User: What is the target, and where is the site?

Reply: It is PhnG, a protein of the phosphonate C-P lyase system, from Halobacteria. The site spans a helix near its N-terminus, several strands and adjoining loops.

User: Here is the target sequence: MVDPHDRSDRFELIATCEAATLARFANEVLADDPPLSVRQEPRPQLLMQRVEEPVERRPFNLGEILVTPAEVDLAGERGFAMVPGKAERAALSGAIVDAAVAADHERTPAIVSALDDAAARQREQRQRAWAESKHTAVEFETMEDQQ

And the starting 78-residue minibinder, our first baseline: SSPFDLKNNPEMFREVGKIIKRHFKRNPRGLLTDDDAAELKAELKAALQRTDPGISDDQAEEIAVGLSVAARRVKNRQ

How are mutations to the binder judged?

Reply: Each mutant is compared with the baseline, the best design so far. All structures and effects come from comparing computed interfaces, and none is measured.

User: Consider p.Glu62Gln, p.Ala70Glu and p.Arg77Trp. In helix 3, Glu62 touches target Phe11 and Phe80 and pairs with Arg78, Ala70 touches target Pro84, and Arg77 has no steady partner. Do they raise, lower or preserve predicted binding?

Reply: They preserve it, and the baseline stays. Gln62 loses the salt bridge but hydrogen-bonds to the target's Ala81 backbone, Glu70 does likewise with Leu66, and Trp77 stays free. Gains may offset losses.

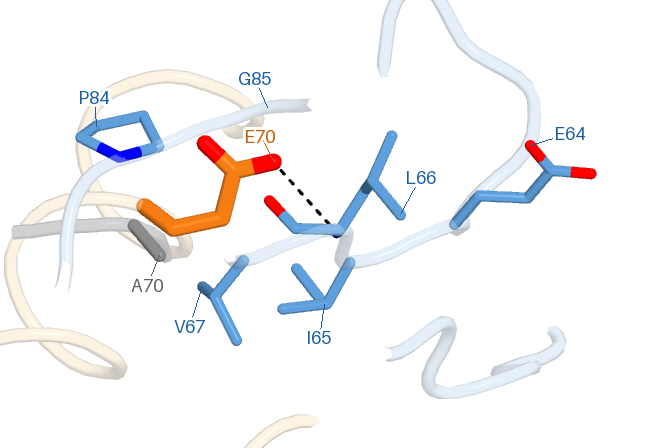
Mutation p.Ala70Glu near target Ile65, Leu66, Val67 and Pro84, with the old side chain gray, the new orange and the target blue. Each close-up shows one of several predicted models, with close polar atoms joined by dashes; the description keeps to bonds found in a majority of the models.

User: Val69, in helix 3, rests on target Glu12, Ala15 and Pro84. Does p.Val69Ile make a better binder?

Reply: No, a worse one is predicted. Isoleucine keeps Glu12 and Ala15 but loses Pro84, perhaps because its extra carbon fits awkwardly.

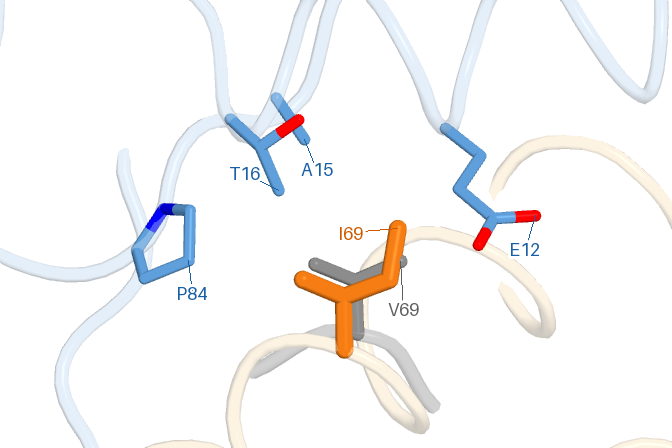
Mutation p.Val69Ile near target Glu12, Ala15 and Pro84.

User: Phe4, in the N-terminal loop, lies against target Gln45 and Met82, with backbone hydrogen bonds to Gln40 and Gln45. Does p.Phe4Asn disrupt association?

Reply: Yes, modelled association weakens. Asparagine bonds to both glutamines and touches target Pro69 but leaves Met82, suggesting that the ring's nonpolar packing matters.

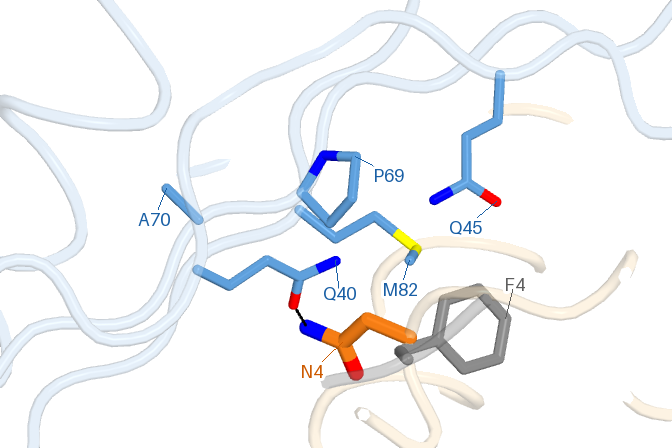
Mutation p.Phe4Asn near target Gln40, Gln45, Pro69 and Met82.

User: Suppose someone swapped in p.Asn27Thr, p.Arg29Ala and p.Ala71Lys. The two loop residues have no steady partners, and Ala71 in helix 3 grazes target Ile65. An upgrade?

Reply: No, a large predicted downgrade. Lys71 packs against Ile65, the loop positions stay free, and the binder shifts. Lysine may crowd that nonpolar spot, but its effect isn't isolated.

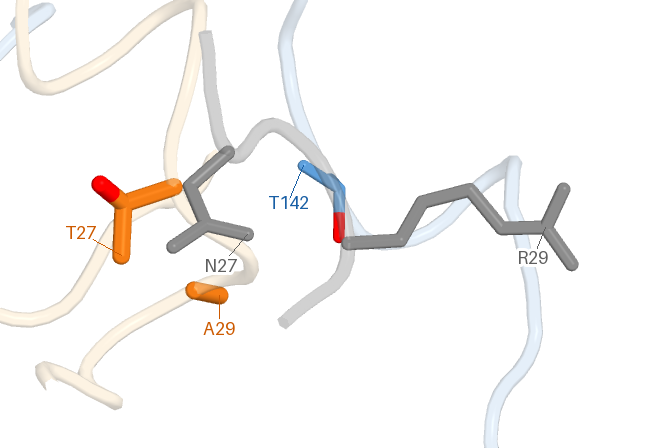
Mutations p.Arg29Ala and p.Asn27Thr near target Thr142, with the old binder laid onto the new pose.

User: Consider p.Gly66Ala, where helix 3 just brushes target Val67 and Met82. Does predicted binding rise, fall or hold?

Reply: It falls sharply. The added methyl meets Met82, so the helix probably lies too close to leave room for a side chain.

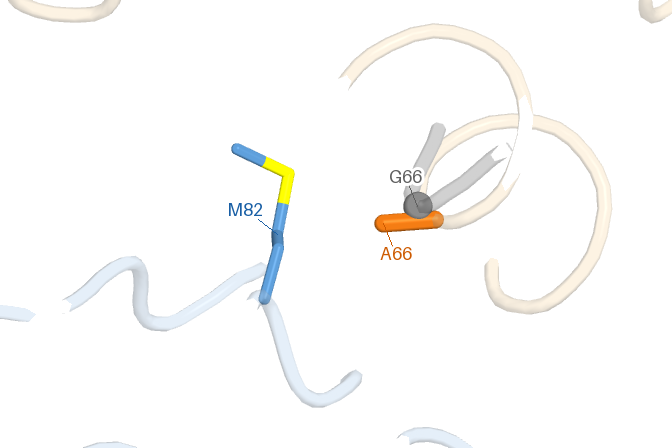
Mutation p.Gly66Ala beside target Met82.

User: Do p.Glu62Ala, p.Gly66Arg and p.Leu67Ala make a better binder? Glu62 and Gly66 sit as before, and neighbouring Leu67 touches target Leu47, Val67 and Met82.

Reply: No, a far worse one in the prediction, with no reliable placement. Crowding at 66 and lost packing on either side could all contribute.

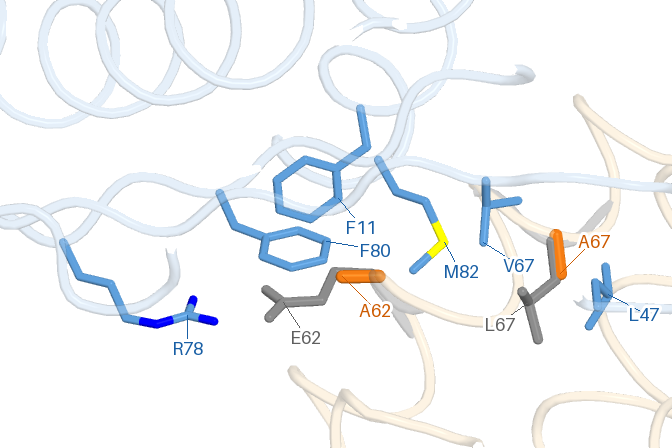
Mutations p.Glu62Ala and p.Leu67Ala overlaid on the baseline pose, near target Phe11, Leu47, Val67, Phe80 and Met82.

User: Does p.Leu67Lys alone, at that Leu47, Val67 and Met82 patch, disrupt association?

Reply: Yes, predicted association suffers badly, and the binder's position is uncertain. Burying a charge among nonpolar side chains is probably too costly.

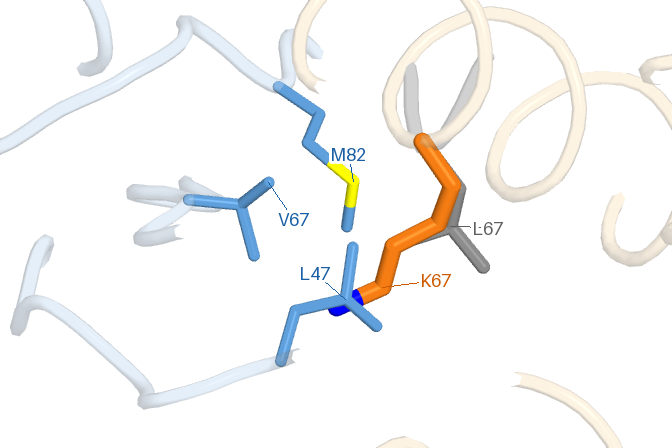
Mutation p.Leu67Lys overlaid on the baseline pose, near target Leu47, Val67 and Met82.

User: Suppose we swap in p.Ile20Trp, where helix 1 meets target Met48 and Ile65. An upgrade?

Reply: No, a large computed downgrade. Tryptophan keeps both partners, but binder Val74 loses target Ile65, suggesting that the bulky ring disturbs nearby packing.

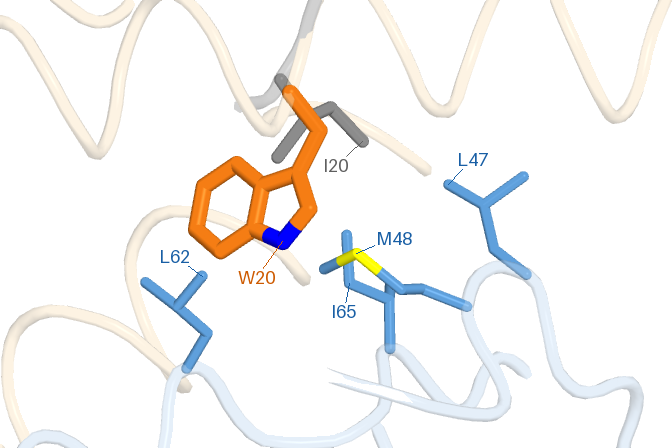
Mutation p.Ile20Trp near target Leu47, Met48 and Ile65.

User: Consider p.Lys75Tyr, at a helix 3 position without steady target contact. What happens to predicted binding?

Reply: It drops. Tyrosine finds no steady partner either, so the contacts don't explain this.

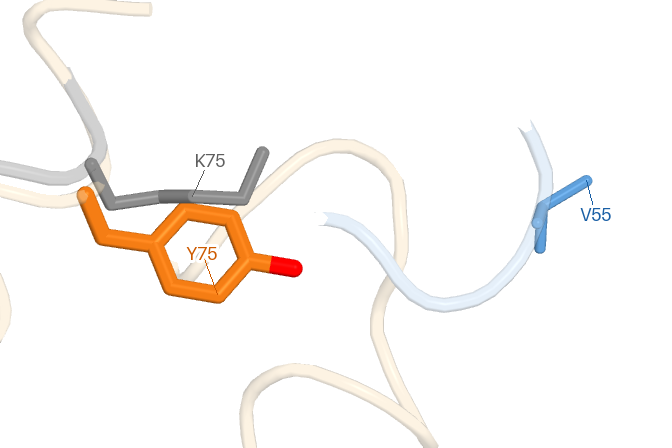
Mutation p.Lys75Tyr with target Val55.

User: Do p.Leu6Arg, p.Ala70Pro and p.Arg77Lys make a better binder? Loop residue Leu6 touches target Leu47 and bonds to Gln45 through its backbone, Ala70 touches Pro84, and Arg77 is free.

Reply: No, the prediction is far worse, with no dependable pose. Proline may distort helix 3 and arginine may suit Leu47 poorly, though neither is tested alone.

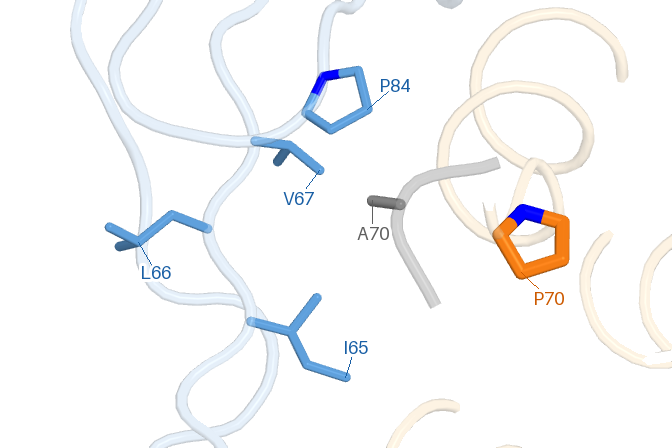
Mutation p.Ala70Pro overlaid on the baseline pose, near target Ile65, Leu66, Val67 and Pro84.

User: Val65, in helix 3, sits against target Phe11 and Glu12. Does p.Val65Leu disrupt association?

Reply: Yes, severely in the model. Leucine loses Phe11, binder Glu61 loses its hydrogen bond to target Ser8, and binder Val69 leaves Ala15. The longer side chain probably pushes the helices apart.

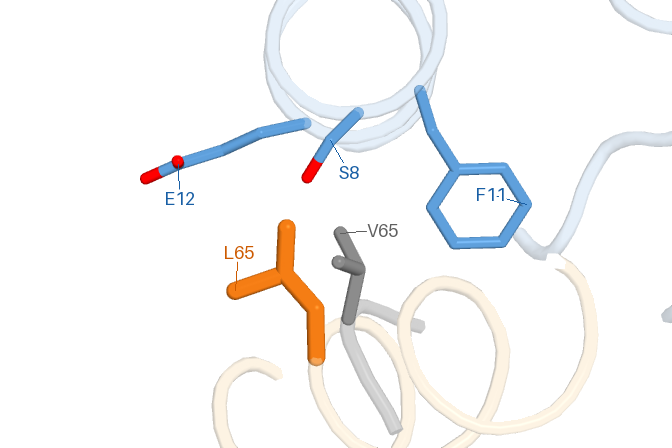
Mutation p.Val65Leu near target Ser8, Phe11 and Glu12.

User: Suppose someone swapped in p.Phe13Arg, where helix 1 rests on target Leu47. An upgrade?

Reply: Yes, a predicted upgrade, and it becomes the baseline. Arginine only grazes target Leu46 and Leu47, while binder Lys21 gains target Met48. Helix 1 may settle differently, but the contacts offer no clear explanation.

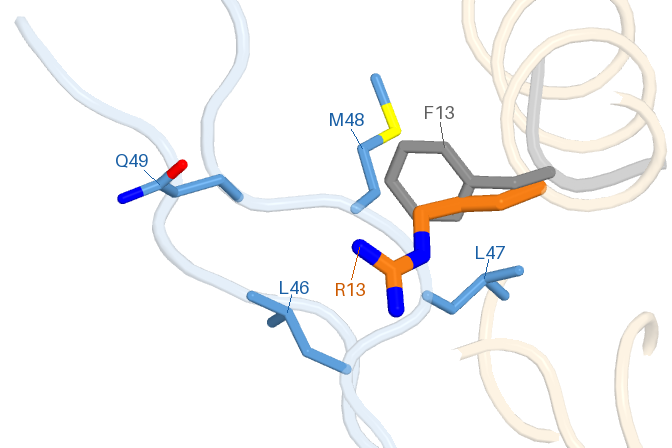
Mutation p.Phe13Arg near target Leu46, Leu47 and Met48.

User: Consider p.Glu62Met, p.Ile63Val and p.Arg73Ile, all in helix 3. Glu62 touches target Phe11, Phe80 and Arg78, Ile63 touches Met82, and Arg73 touches Pro84. Does predicted binding rise, fall or hold?

Reply: It rises, and all three join Arg13 in the baseline. Met62 gives up the salt bridge and packs against target Phe11, Phe80, Ala81 and Met82, while Val63 and Ile73 keep their predecessors' partners. The pose shifts, pairing binder Asp58 with target Arg7 and taking Ile20 and Lys21 off target Met48. Nonpolar side chains plausibly suit this surface, but no single mutation can be credited.

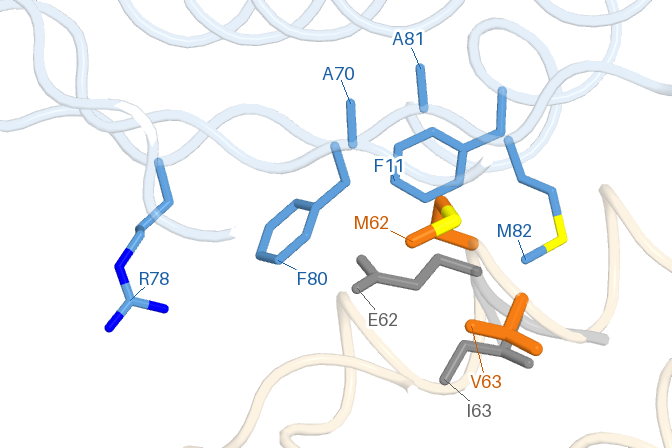
Mutations p.Glu62Met and p.Ile63Val near target Phe11, Arg78, Phe80, Ala81 and Met82.

User: Do p.Gly30Pro, p.Val65Ala and p.Asn76Asp make a better binder? Val65 touches target Phe11 and Glu12, while Gly30 in a loop and Asn76 in helix 3 lack steady partners.

Reply: No, it is predicted to be no different, so the baseline stays. Ala65 keeps only Phe11, Pro30 brushes target Ser133, and Asp76 pairs with target Arg126. Shrinking position 65 seems tolerable, though the others could be compensating.

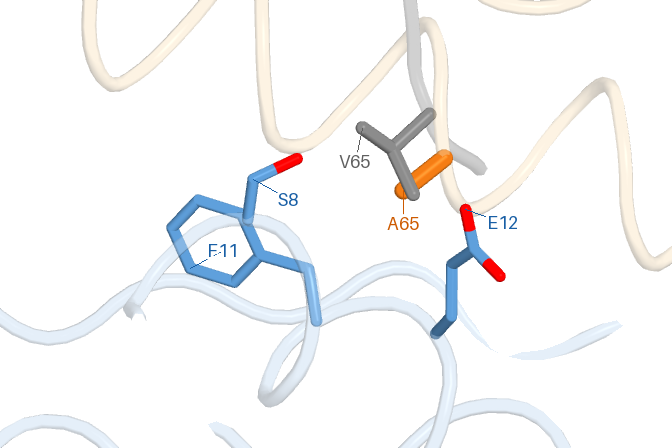
Mutation p.Val65Ala near target Ser8, Phe11 and Glu12.

User: Does p.Val65Lys, at the same Phe11 and Glu12 contact, disrupt association?

Reply: Yes, modelled association is much weaker. Lysine touches target Ser8 and Phe11 and forms a salt bridge with Glu12, but the binder shifts and its Asp58 loses the bridge to target Arg7. As with leucine, length seems to be the problem.

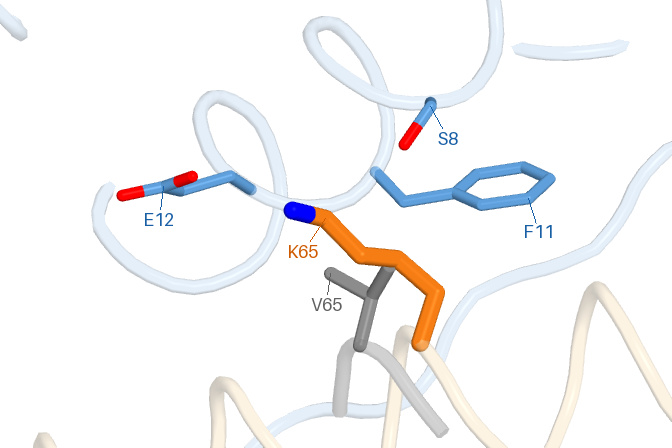
Mutation p.Val65Lys near target Ser8, Phe11 and Glu12.

User: Suppose we swap in p.Gly17Ser, p.Gln59Lys and p.Val65Ala. Gly17 in helix 1 grazes target Leu62, Gln59 in helix 3 touches Phe80, and Val65 sits as before. An upgrade?

Reply: No, more of a wash in the prediction, and none is kept. Ser17 meets target Met48, Lys59 adds a salt bridge to Glu71, and Ala65 retains Phe11. Again a small residue seems acceptable at 65.

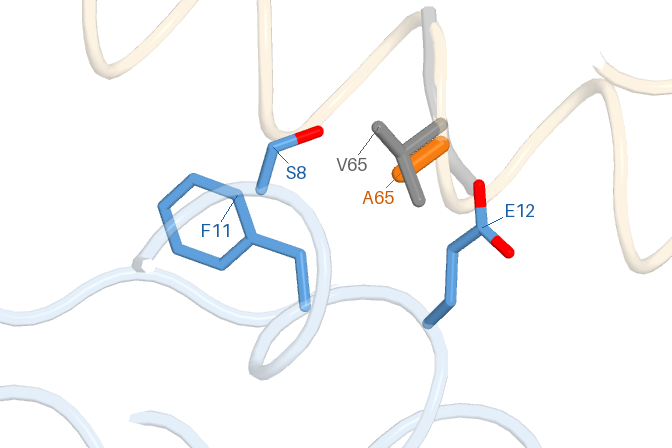
Mutation p.Val65Ala, in this combination, near target Ser8, Phe11 and Glu12.

User: Consider p.Asp58Val, p.Glu61Tyr and p.Ala70Asp in helix 3. Asp58 pairs with target Arg7 and touches Phe80, Glu61 bonds to Ser8 and touches Phe11, and Ala70 touches Pro84. What happens to predicted binding?

Reply: It falls steeply, leaving no trustworthy pose. Losing both acidic partners of the target's helix may matter, as may a charge beside Pro84, although glutamate at 70 is tolerated in an earlier combination.

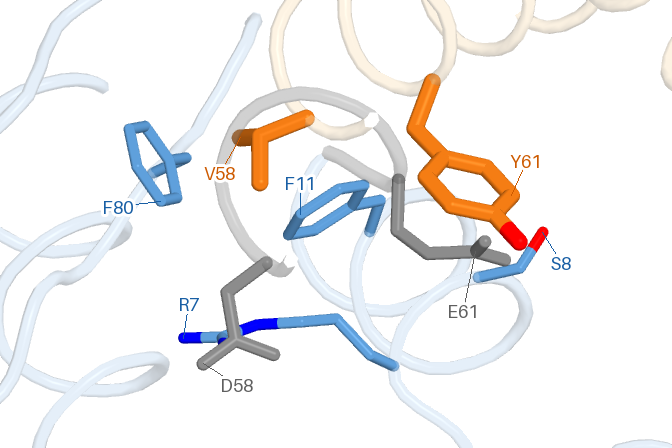
Mutations p.Glu61Tyr and p.Asp58Val near target Arg7, Ser8, Phe11 and Phe80.

User: Does p.Gln59Lys alone, where glutamine touches target Phe80, make a better binder?

Reply: No, it is computed to be about the same and isn't kept. Lysine holds Phe80 and pairs with target Glu71, but the cost of shedding water may cancel that attraction.

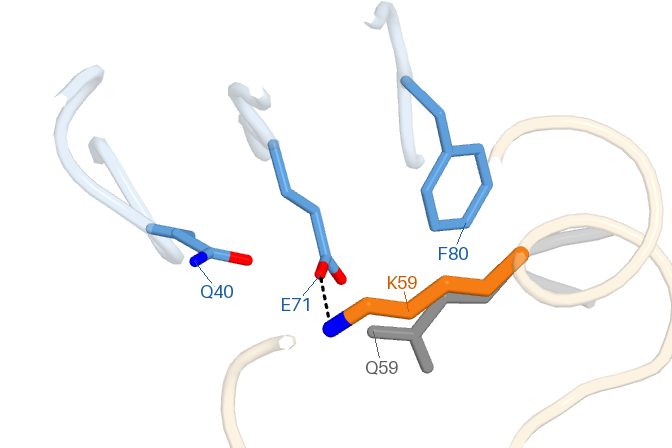
Mutation p.Gln59Lys near target Gln40, Glu71 and Phe80.

User: Which design is best overall?

Reply: The one carrying p.Phe13Arg, p.Glu62Met, p.Ile63Val and p.Arg73Ile. It is predicted to bind better than the start, with a confidently modelled interface.

Its sequence is: SSPFDLKNNPEMRREVGKIIKRHFKRNPRGLLTDDDAAELKAELKAALQRTDPGISDDQAEMVAVGLSVAARIVKNRQ

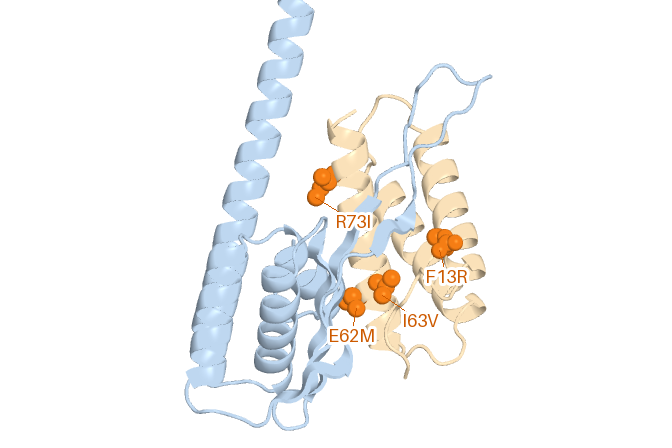
The final complex, target pale blue and binder pale orange, with side chains that differ from the start as orange spheres.

User: What does this target want from a binder?

Reply: The predictions favor a close-fitting, largely nonpolar helix 3 across target Phe11, Val67, Phe80, Met82 and Pro84. On the binder, that means glycine at 66, leucine at 67, a small residue at 65 and valine at 69, with Met62, Val63 and Ile73 supported as a group.

Beyond that helix, they favor binder Phe4 against target Met82, Ile20 against target Ile65, and arginine over phenylalanine at 13. The best model also has backbone bonds from binder Phe4 and Leu6 to target Gln45, and binder Asp58 and Glu61 engaging target Arg7 and Ser8, though those acids aren't tested singly.

The predictions argue against extra bulk at binder positions 20, 65, 66 and 69, a charge at 67, a small polar residue at 4 and tyrosine at 75. An added salt bridge alone is no assurance of better predicted binding.